The starting design was a 68-residue helical minibinder set against a DUF2577 domain-containing protein.

Target: MSNPYTELSKIIEQRGAALNGYNLEVAKVLSIKPLTIRIGEVDISVNLNVDPVMVMELDPDSINTEETELKEALKSILNTIKINTGDYVVVQRVMDNFYILSKVVGA

Starting design: DDELLKFLKSAFNPKVFDQVEDLVDIIVDAHPGDLDKILEIIDEVIEFFKGSQPMKAMLNYLKERVQQ

Predicted complex (target, then binder):
Amino acid sequence: MSNPYTELSKIIEQRGAALNGYNLEVAKVLSIKPLTIRIGEVDISVNLNVDPVMVMELDPDSINTEETELKEALKSILNTIKINTGDYVVVQRVMDNFYILSKVVGA
Amino acid sequence: DDELLKFLKSAFNPKVFDQVEDLVDIIVDAHPGDLDKILEIIDEVIEFFKGSQPMKAMLNYLKERVQQ
């Protein structure tokens, strides 16, 4: 059984000709503070752009509700979105900038 | 080009949309028949995620669907 992240990387590679116009890469997150990713053999720590919710510390308990199930669902969503060291992300390169688009999650 | 980008976003983040859909179902199930309360809570969740355009878009889409 293949690692889900490896399977996604294979799918991106197989579709590479269709994706070349978008400058998309799969990168490994090396650290969060400072935010550093590895594309192939190259480490990138400058000109990185990210959706703030991927790196922010949001508090699900701040929502005004008595529903524990809602708060647990929010925690689960945040755990899926938040990037950590060792995670894989899809990155778009535009000129000198790299935009982290999404954390790679298992299909 | 927009269709390809939409496909890529779907392919790389399908779990998040499913989780957001489940979140909205939790809200709906907790307040059956109380659309005003359901929408109020969804708006609070949108504000919680206001720093994220993708989350805001998903939540607004589902907010509209709840009203269907």
């Amino acid at each position: 059984m293949s690692n889900p992240y490896t399977e996604l990387s294979k799918i991106i590679e197989q579709r590479g000709a269709a994706l070349n116009g978008y400058n998309l890469e799969v990168a490994k997150v090396l650290s969060i503070k400072p935010l550093t990713i590895r594309i192939g053999e190259v480490d990138i720590s400058v000109n990185l752009n990210v959706d703030p919710v991927m790196v922010m510390e949001l508090d699900p308990d701040s929502i005004n509700t008595e529903e524990t199930e809602l708060k647990e669902a929010l925690k689960s969503i945040l755990n899926t979105i938040k990037i950590n060291t060792g995670d894989y992300v899809v990155v778009q390169r535009v000129m000198d900038n790299f935009y982290i688009l999404s954390k790679v999650v298992g299909a | 080009d927009d269709e390809l980008l939409k496909f890529l976003k779907s392919a790389f983040n399908p779990k998040v949309f499913d989780q957001v859909e489940d979140l909205v179902d939790i809200i709906v199930d907790a307040h059956p028949g109380d659309l005003d309360k359901i929408l109020e809570i969804i708006d609070e969740v949108i504000e919680f995620f206001k720093g994220s355009q993708p989350m805001k878009a998903m939540l607004n889409y589902l907010k509209e669907r709840v009203q269907q």

The binder's Leu23, Phe48 and Phe49 covered a hydrophobic surface around target Leu74. At its edges, binder Gln19 and Ser52 made hydrogen bonds, while the first helix lay against target Arg15, Leu19 and Tyr22. All structures and outcomes here were computed, and none was measured in a laboratory. Each variant was compared with the incumbent, the best design so far, and substitutions always refer to the binder.

The first variant, p.Leu5Lys, p.Leu23Phe, p.Phe48Tyr and p.Phe49Pro, came out far behind in the prediction. No reliable pose emerged. Binder Phe49 had rested on target Leu74 and Leu78, and proline may have both removed that contact and disrupted the helix.

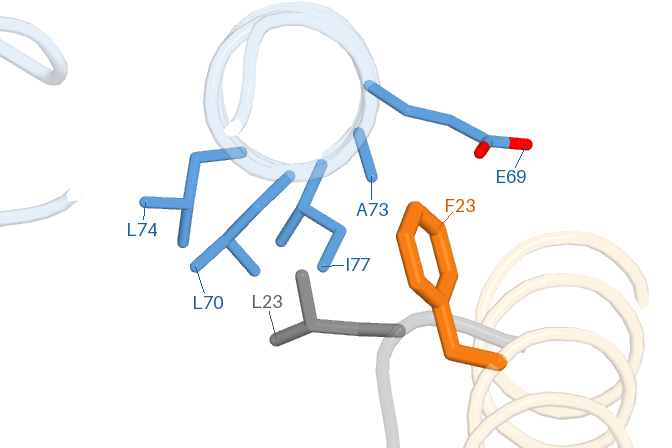
The p.Leu23Phe substitution is overlaid on the earlier pose near target Leu70, Leu74 and Ile77, with the old side chain gray, the new one orange and target residues blue. The close-ups each come from a single predicted structure, whose polar contacts are dashed; the text follows the consensus of the predictions, so the two can differ.

With p.Leu4Arg, p.Leu23Ala, p.Phe48Ala and p.Phe49Val, the design fell far behind, without a dependable placement. Binder Phe48 had reached from target Leu58 and Pro60 to Leu78. Shrinking both phenylalanines probably left too little nonpolar surface to bury.

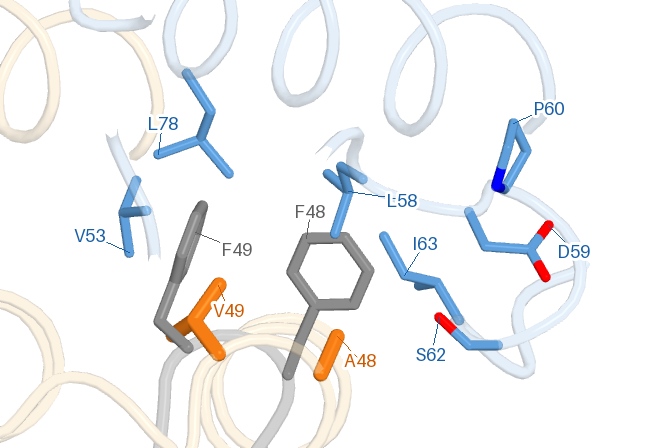
Substitutions p.Phe48Ala and p.Phe49Val appear near target Leu58, Pro60 and Leu78.

The set p.Asn13Ser, p.Lys15Arg, p.Glu44Asp and p.Gly51Met also finished far behind. Its position on the target was uncertain. Of the original residues, only Lys15 had made substantial contact, with target Thr80, so the contacts did not explain the loss.

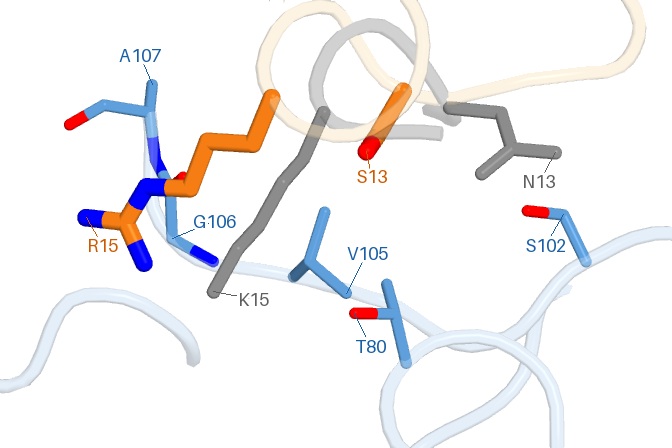
Substitutions p.Lys15Arg and p.Asn13Ser are overlaid on the earlier pose near target Thr80 and Ser102.

Combining p.Leu4Val, p.Glu44Leu, p.Phe48His and p.Gly51Lys left the design behind in the prediction. Binder Val4 kept its contacts and Lys51 reached target Pro52, but His48 retained only target Ile63. The smaller, more polar ring seemed a poor match for a leucine-rich surface.

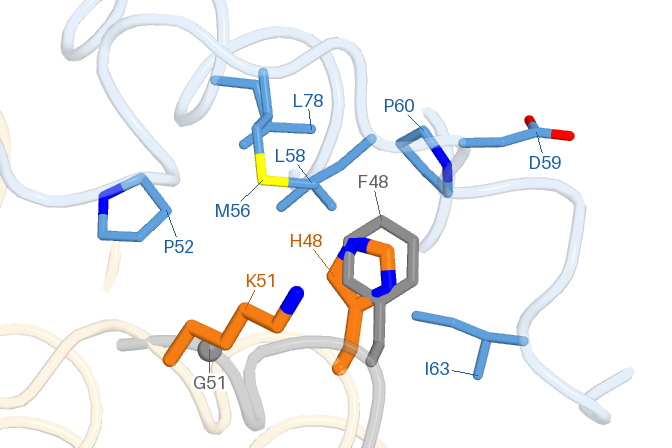
Substitutions p.Phe48His and p.Gly51Lys appear with target Pro52, Leu58 and Ile63.

Next, p.Gln19Val, p.Ile26Leu, p.Ile27Glu and p.Ser52Phe came out far behind. The pose moved, and the binder lost side-chain hydrogen bonds to target Ser76, Thr80 and Asp51. Binder Glu27 also traded contact with target Leu70 for a place near the like-charged Glu67. Any of these could have contributed.

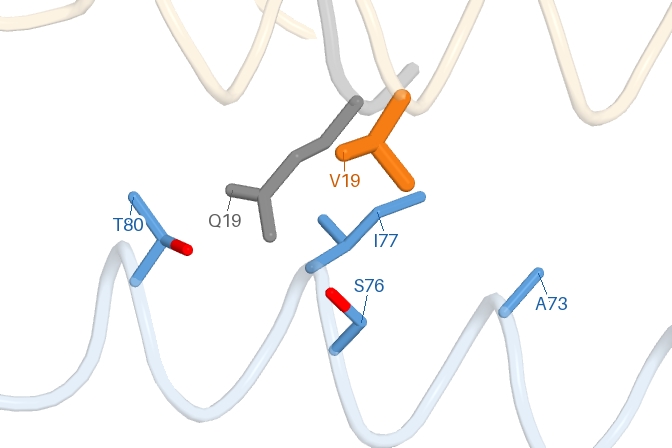
The p.Gln19Val site is shown with target Ser76, Ile77 and Thr80.

The prediction put p.Asp1Glu, p.Leu5Met, p.Leu23Phe and p.Ser52Thr far behind. It found no convincing arrangement. Binder Leu23 had fitted among target Leu70, Ala73, Leu74 and Ile77, where a rigid ring may have been too bulky.

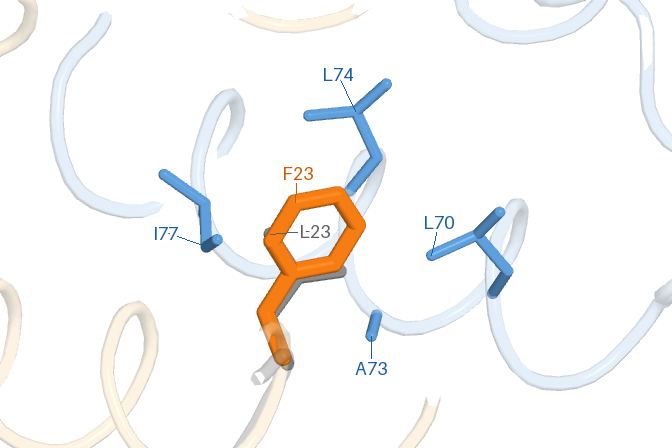
Here p.Leu23Phe sits beside target Leu70, Ala73, Leu74 and Ile77.

The pair p.Phe12Leu and p.Val16Ala came out about level. Binder residue 12 kept target Val90 but lost target Leu8 and a backbone hydrogen bond to Ser102, while Ala16 only grazed target Thr80 and Ile81. New contacts with target Leu101 and Ile77 may have compensated.

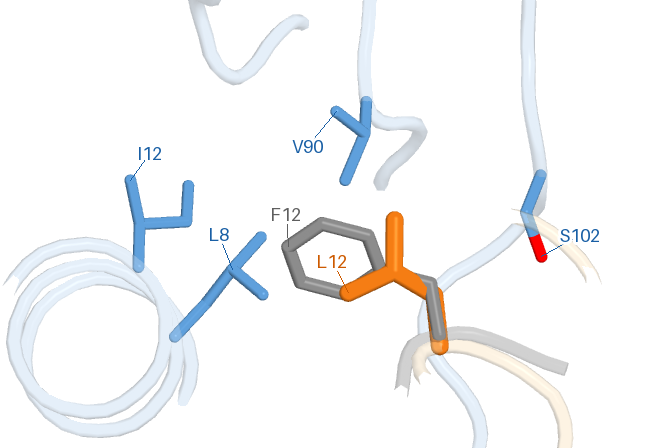
The p.Phe12Leu site appears with target Leu8, Val90 and Ser102.

Pairing p.Leu4Ile with p.Phe12Leu likewise made little difference. Binder Ile4 sat more loosely than the leucine had on target Leu19 and Tyr22, and Leu12 kept both target Val90 and the Ser102 bond. An aromatic ring at position 12 appeared dispensable.

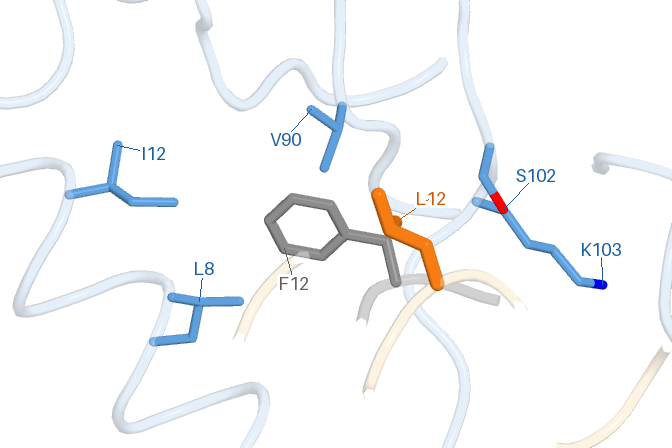
Substitution p.Phe12Leu is drawn near target Val90, Ser102 and Lys103.

The variant with p.Leu8Tyr, p.Ile41Val, p.Phe48Ala and p.Ser52Gly came out behind. In a shifted pose, binder Ala48 held only target Ile63, and Gly52 lacked the hydroxyl that had bonded to target Asp51. Less burial and a missing hydrogen bond plausibly both mattered.

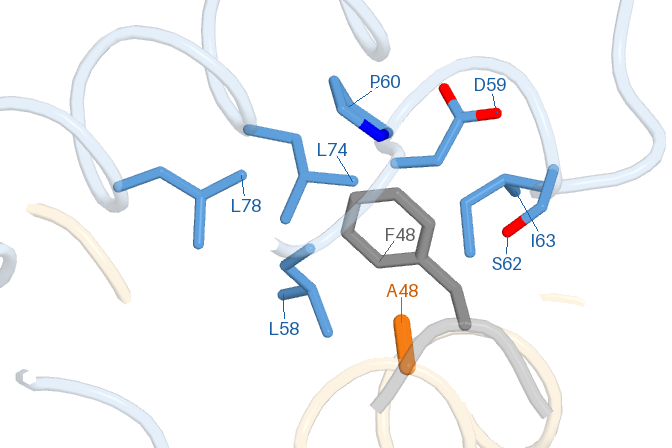
The p.Phe48Ala site is shown among target Leu58, Pro60, Ile63 and Leu78.

Together, p.Phe12His, p.Leu23Ala, p.Phe49Asn and p.Gly51Ala landed far behind. The pose could not be trusted. One possible cause was the polar amide of binder Asn49, since target Leu74 and Leu78 offered no side-chain hydrogen-bonding partners.

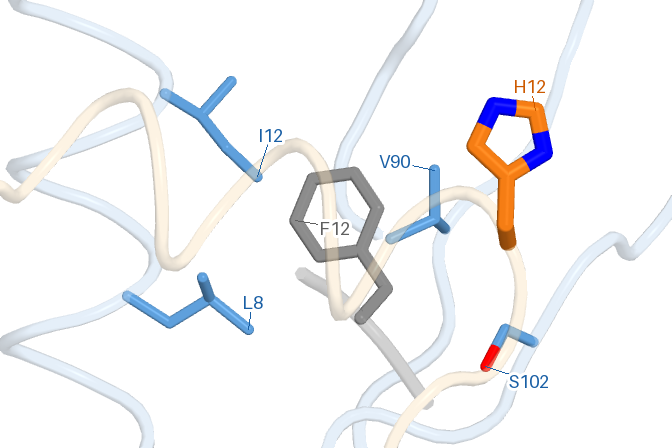
Substitution p.Phe12His is overlaid on the earlier pose near target Leu8, Val90 and Ser102.

Far behind, too, came p.Leu4Gly, p.Leu23Gly, p.Glu44Ile and p.Phe49Trp. No clear binding mode was predicted. The glycines removed leucine contacts and may have loosened the binder's helices, while tryptophan may have overfilled the space beside target Leu74.

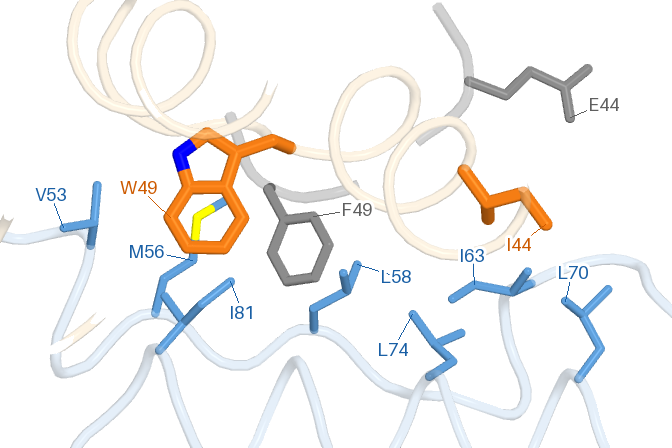
Substitutions p.Phe49Trp and p.Glu44Ile appear near target Leu58, Ile63 and Leu74.

The combination p.Phe12Asn, p.Leu23Ala, p.Pro54Ile and p.Glu64Asn came out ahead in the prediction and became the incumbent. As the pose shifted, binder Asn12 left target Leu8 and Val90, hydrogen-bonded to the backbone of Thr80 and paired backbone to backbone with Lys103. Binder Ile54, which has the backbone NH that proline lacks, bonded to target Asp51. Binder Ala23 made only light contact, Asn64 made no steady contact, and Gln19 lost one bond to target Ser76. The new hydrogen bonds were a plausible benefit, though no substitution was isolated. Alanine at position 23, present in earlier losses, was evidently tolerable in this setting.

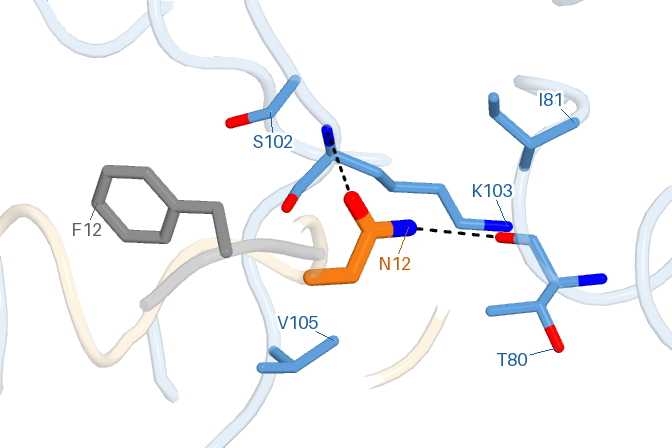
The p.Phe12Asn site, with the old binder overlaid on the new pose, is shown near target Thr80, Lys103 and Val105.

Adding p.Glu3Gln and p.Gln53Phe to this incumbent left the prediction about level. Binder residue 53 bonded to target Asp51 through its backbone before and after, which may explain the tolerance. The first helix exchanged some contacts without evident benefit.

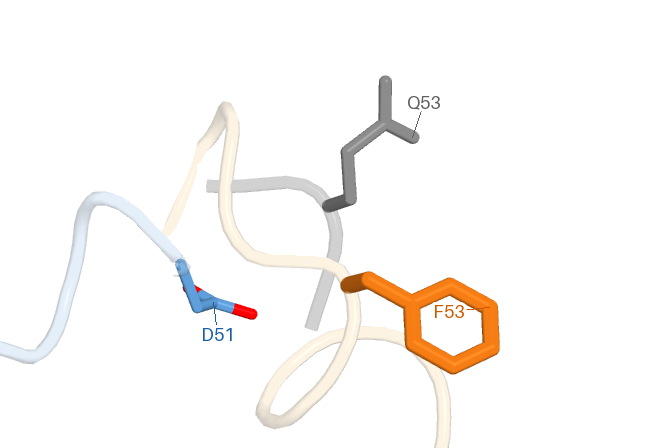
Substitution p.Gln53Phe appears beside target Asp51.

With p.Glu44Asp and p.Met55Phe, the design came out behind. Binder Phe55 added target Ile81 to the methionine's partners, Val53 and Ile77, but other binder residues lost contact with target Thr80, Ile77 and Leu58. The stiffer side chain may have displaced its neighbours.

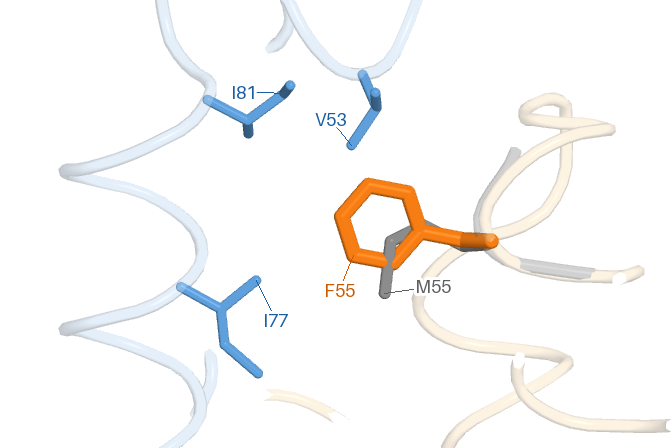
The p.Met55Phe site, with the old binder overlaid on the new pose, is shown near target Val53, Ile77 and Ile81.

The substitutions p.Leu4Pro, p.Asn13Ser, p.Ile41His and p.Met55Trp put the design far behind. Binder Trp55 reached target Ile81 and His41 bonded to target Thr65, but the pose moved and Asn12 lost its pairing with target Lys103. Added bulk or proline in the first helix could have been responsible.

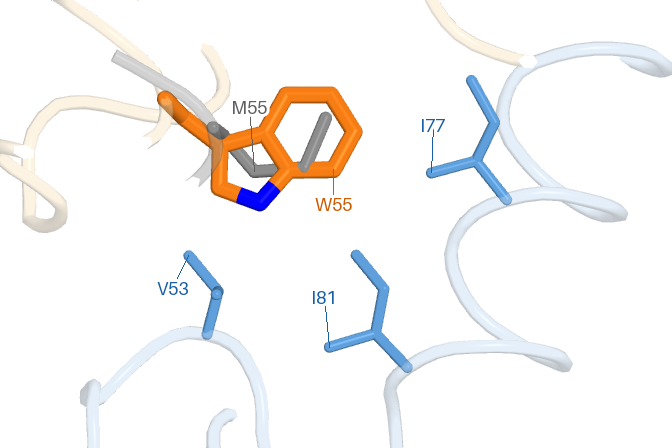
Substitution p.Met55Trp is drawn with target Val53, Ile77 and Ile81.

The variant carrying p.Phe7Val and p.Ile41Glu came out ahead and took over as incumbent. Binder Phe7 had lain against target Leu8, Ile12, Leu24, Val26 and Val90, whereas Val7 merely brushed target Val104. Binder Glu41 sat near the like-charged target Glu67. Both changes looked unfavorable, and the contacts did not account for the gain.

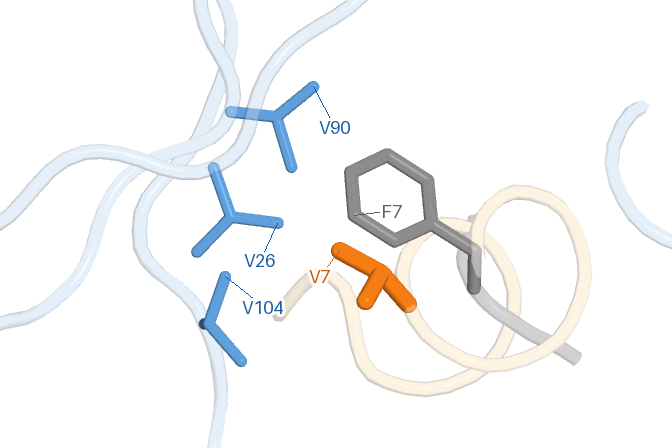
The p.Phe7Val site, with the old binder overlaid on the new pose, appears near target Val26, Val90 and Val104.

Against that design, p.Leu5Tyr, p.Phe48Thr, p.Ser52Arg and p.Arg65Leu fell far behind. No credible pose remained. Binder positions 5 and 65 had lacked steady contacts, so suspicion fell on the loss of the Phe48 ring and of the Ser52 bond to target Asp51.

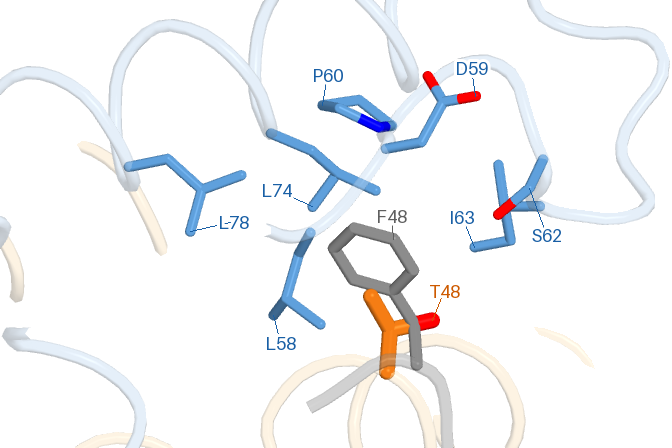
Substitution p.Phe48Thr is overlaid on the earlier pose near target Leu58, Pro60 and Leu78.

The set p.Pro14Phe, p.Phe48Ile, p.Met55His and p.Arg65Ile came out far behind in the prediction. In an altered pose, binder Ile48 reached target Pro60 and Ile63 but none of the leucines, and His55 exchanged target Val53 and Ile77 for Ile81. Hydrophobicity alone seemed insufficient at position 48.

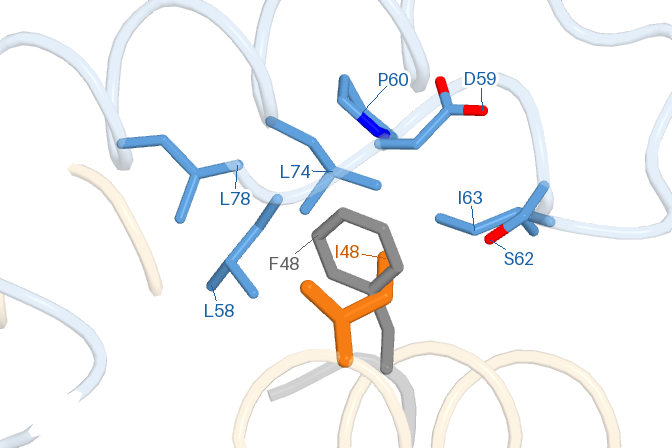
The p.Phe48Ile site is shown with target Leu58, Pro60, Ile63 and Leu78.

The best design overall therefore carried p.Phe7Val, p.Phe12Asn, p.Leu23Ala, p.Ile41Glu, p.Pro54Ile and p.Glu64Asn. It came out far ahead of the start, with a confidently predicted interface.

Final design: DDELLKVLKSANNPKVFDQVEDAVDIIVDAHPGDLDKILEEIDEVIEFFKGSQIMKAMLNYLKNRVQQ

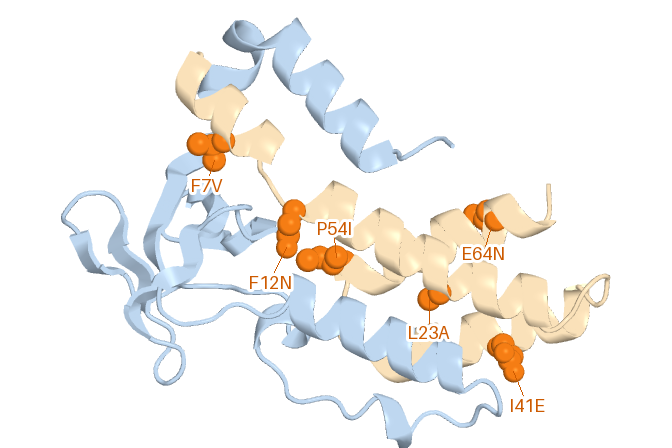
The final complex shows the target in pale blue and the binder in pale orange, with side chains that differ from the start as orange spheres.

For this target, the predictions favored a hydrophobic centre bordered by hydrogen bonds. Binder Phe48 and Phe49 covered target Leu58, Leu74 and Leu78, flexible Met55 lay on target Val53 and Ile77, and aliphatic Ile26 and Ile27 met target Leu70. Around them, the favored arrangement had binder Asn12 and Gln19 bonding along target Ser76, Thr80 and Lys103, and binder Ser10 pairing its backbone with target Val105. The binder's small Ser52 side chain and the backbones of residues 53 and 54 engaged target Asp51.

The predictions disfavored every variant that replaced binder Phe48, Phe49, Ser52 or Met55, although those substitutions always came with others. They argued for avoiding smaller or polar replacements for the two phenylalanines, and rings at positions 23 and 55. Large side chains were not required at binder positions 7, 12 or 23, where the best design had valine, asparagine and alanine.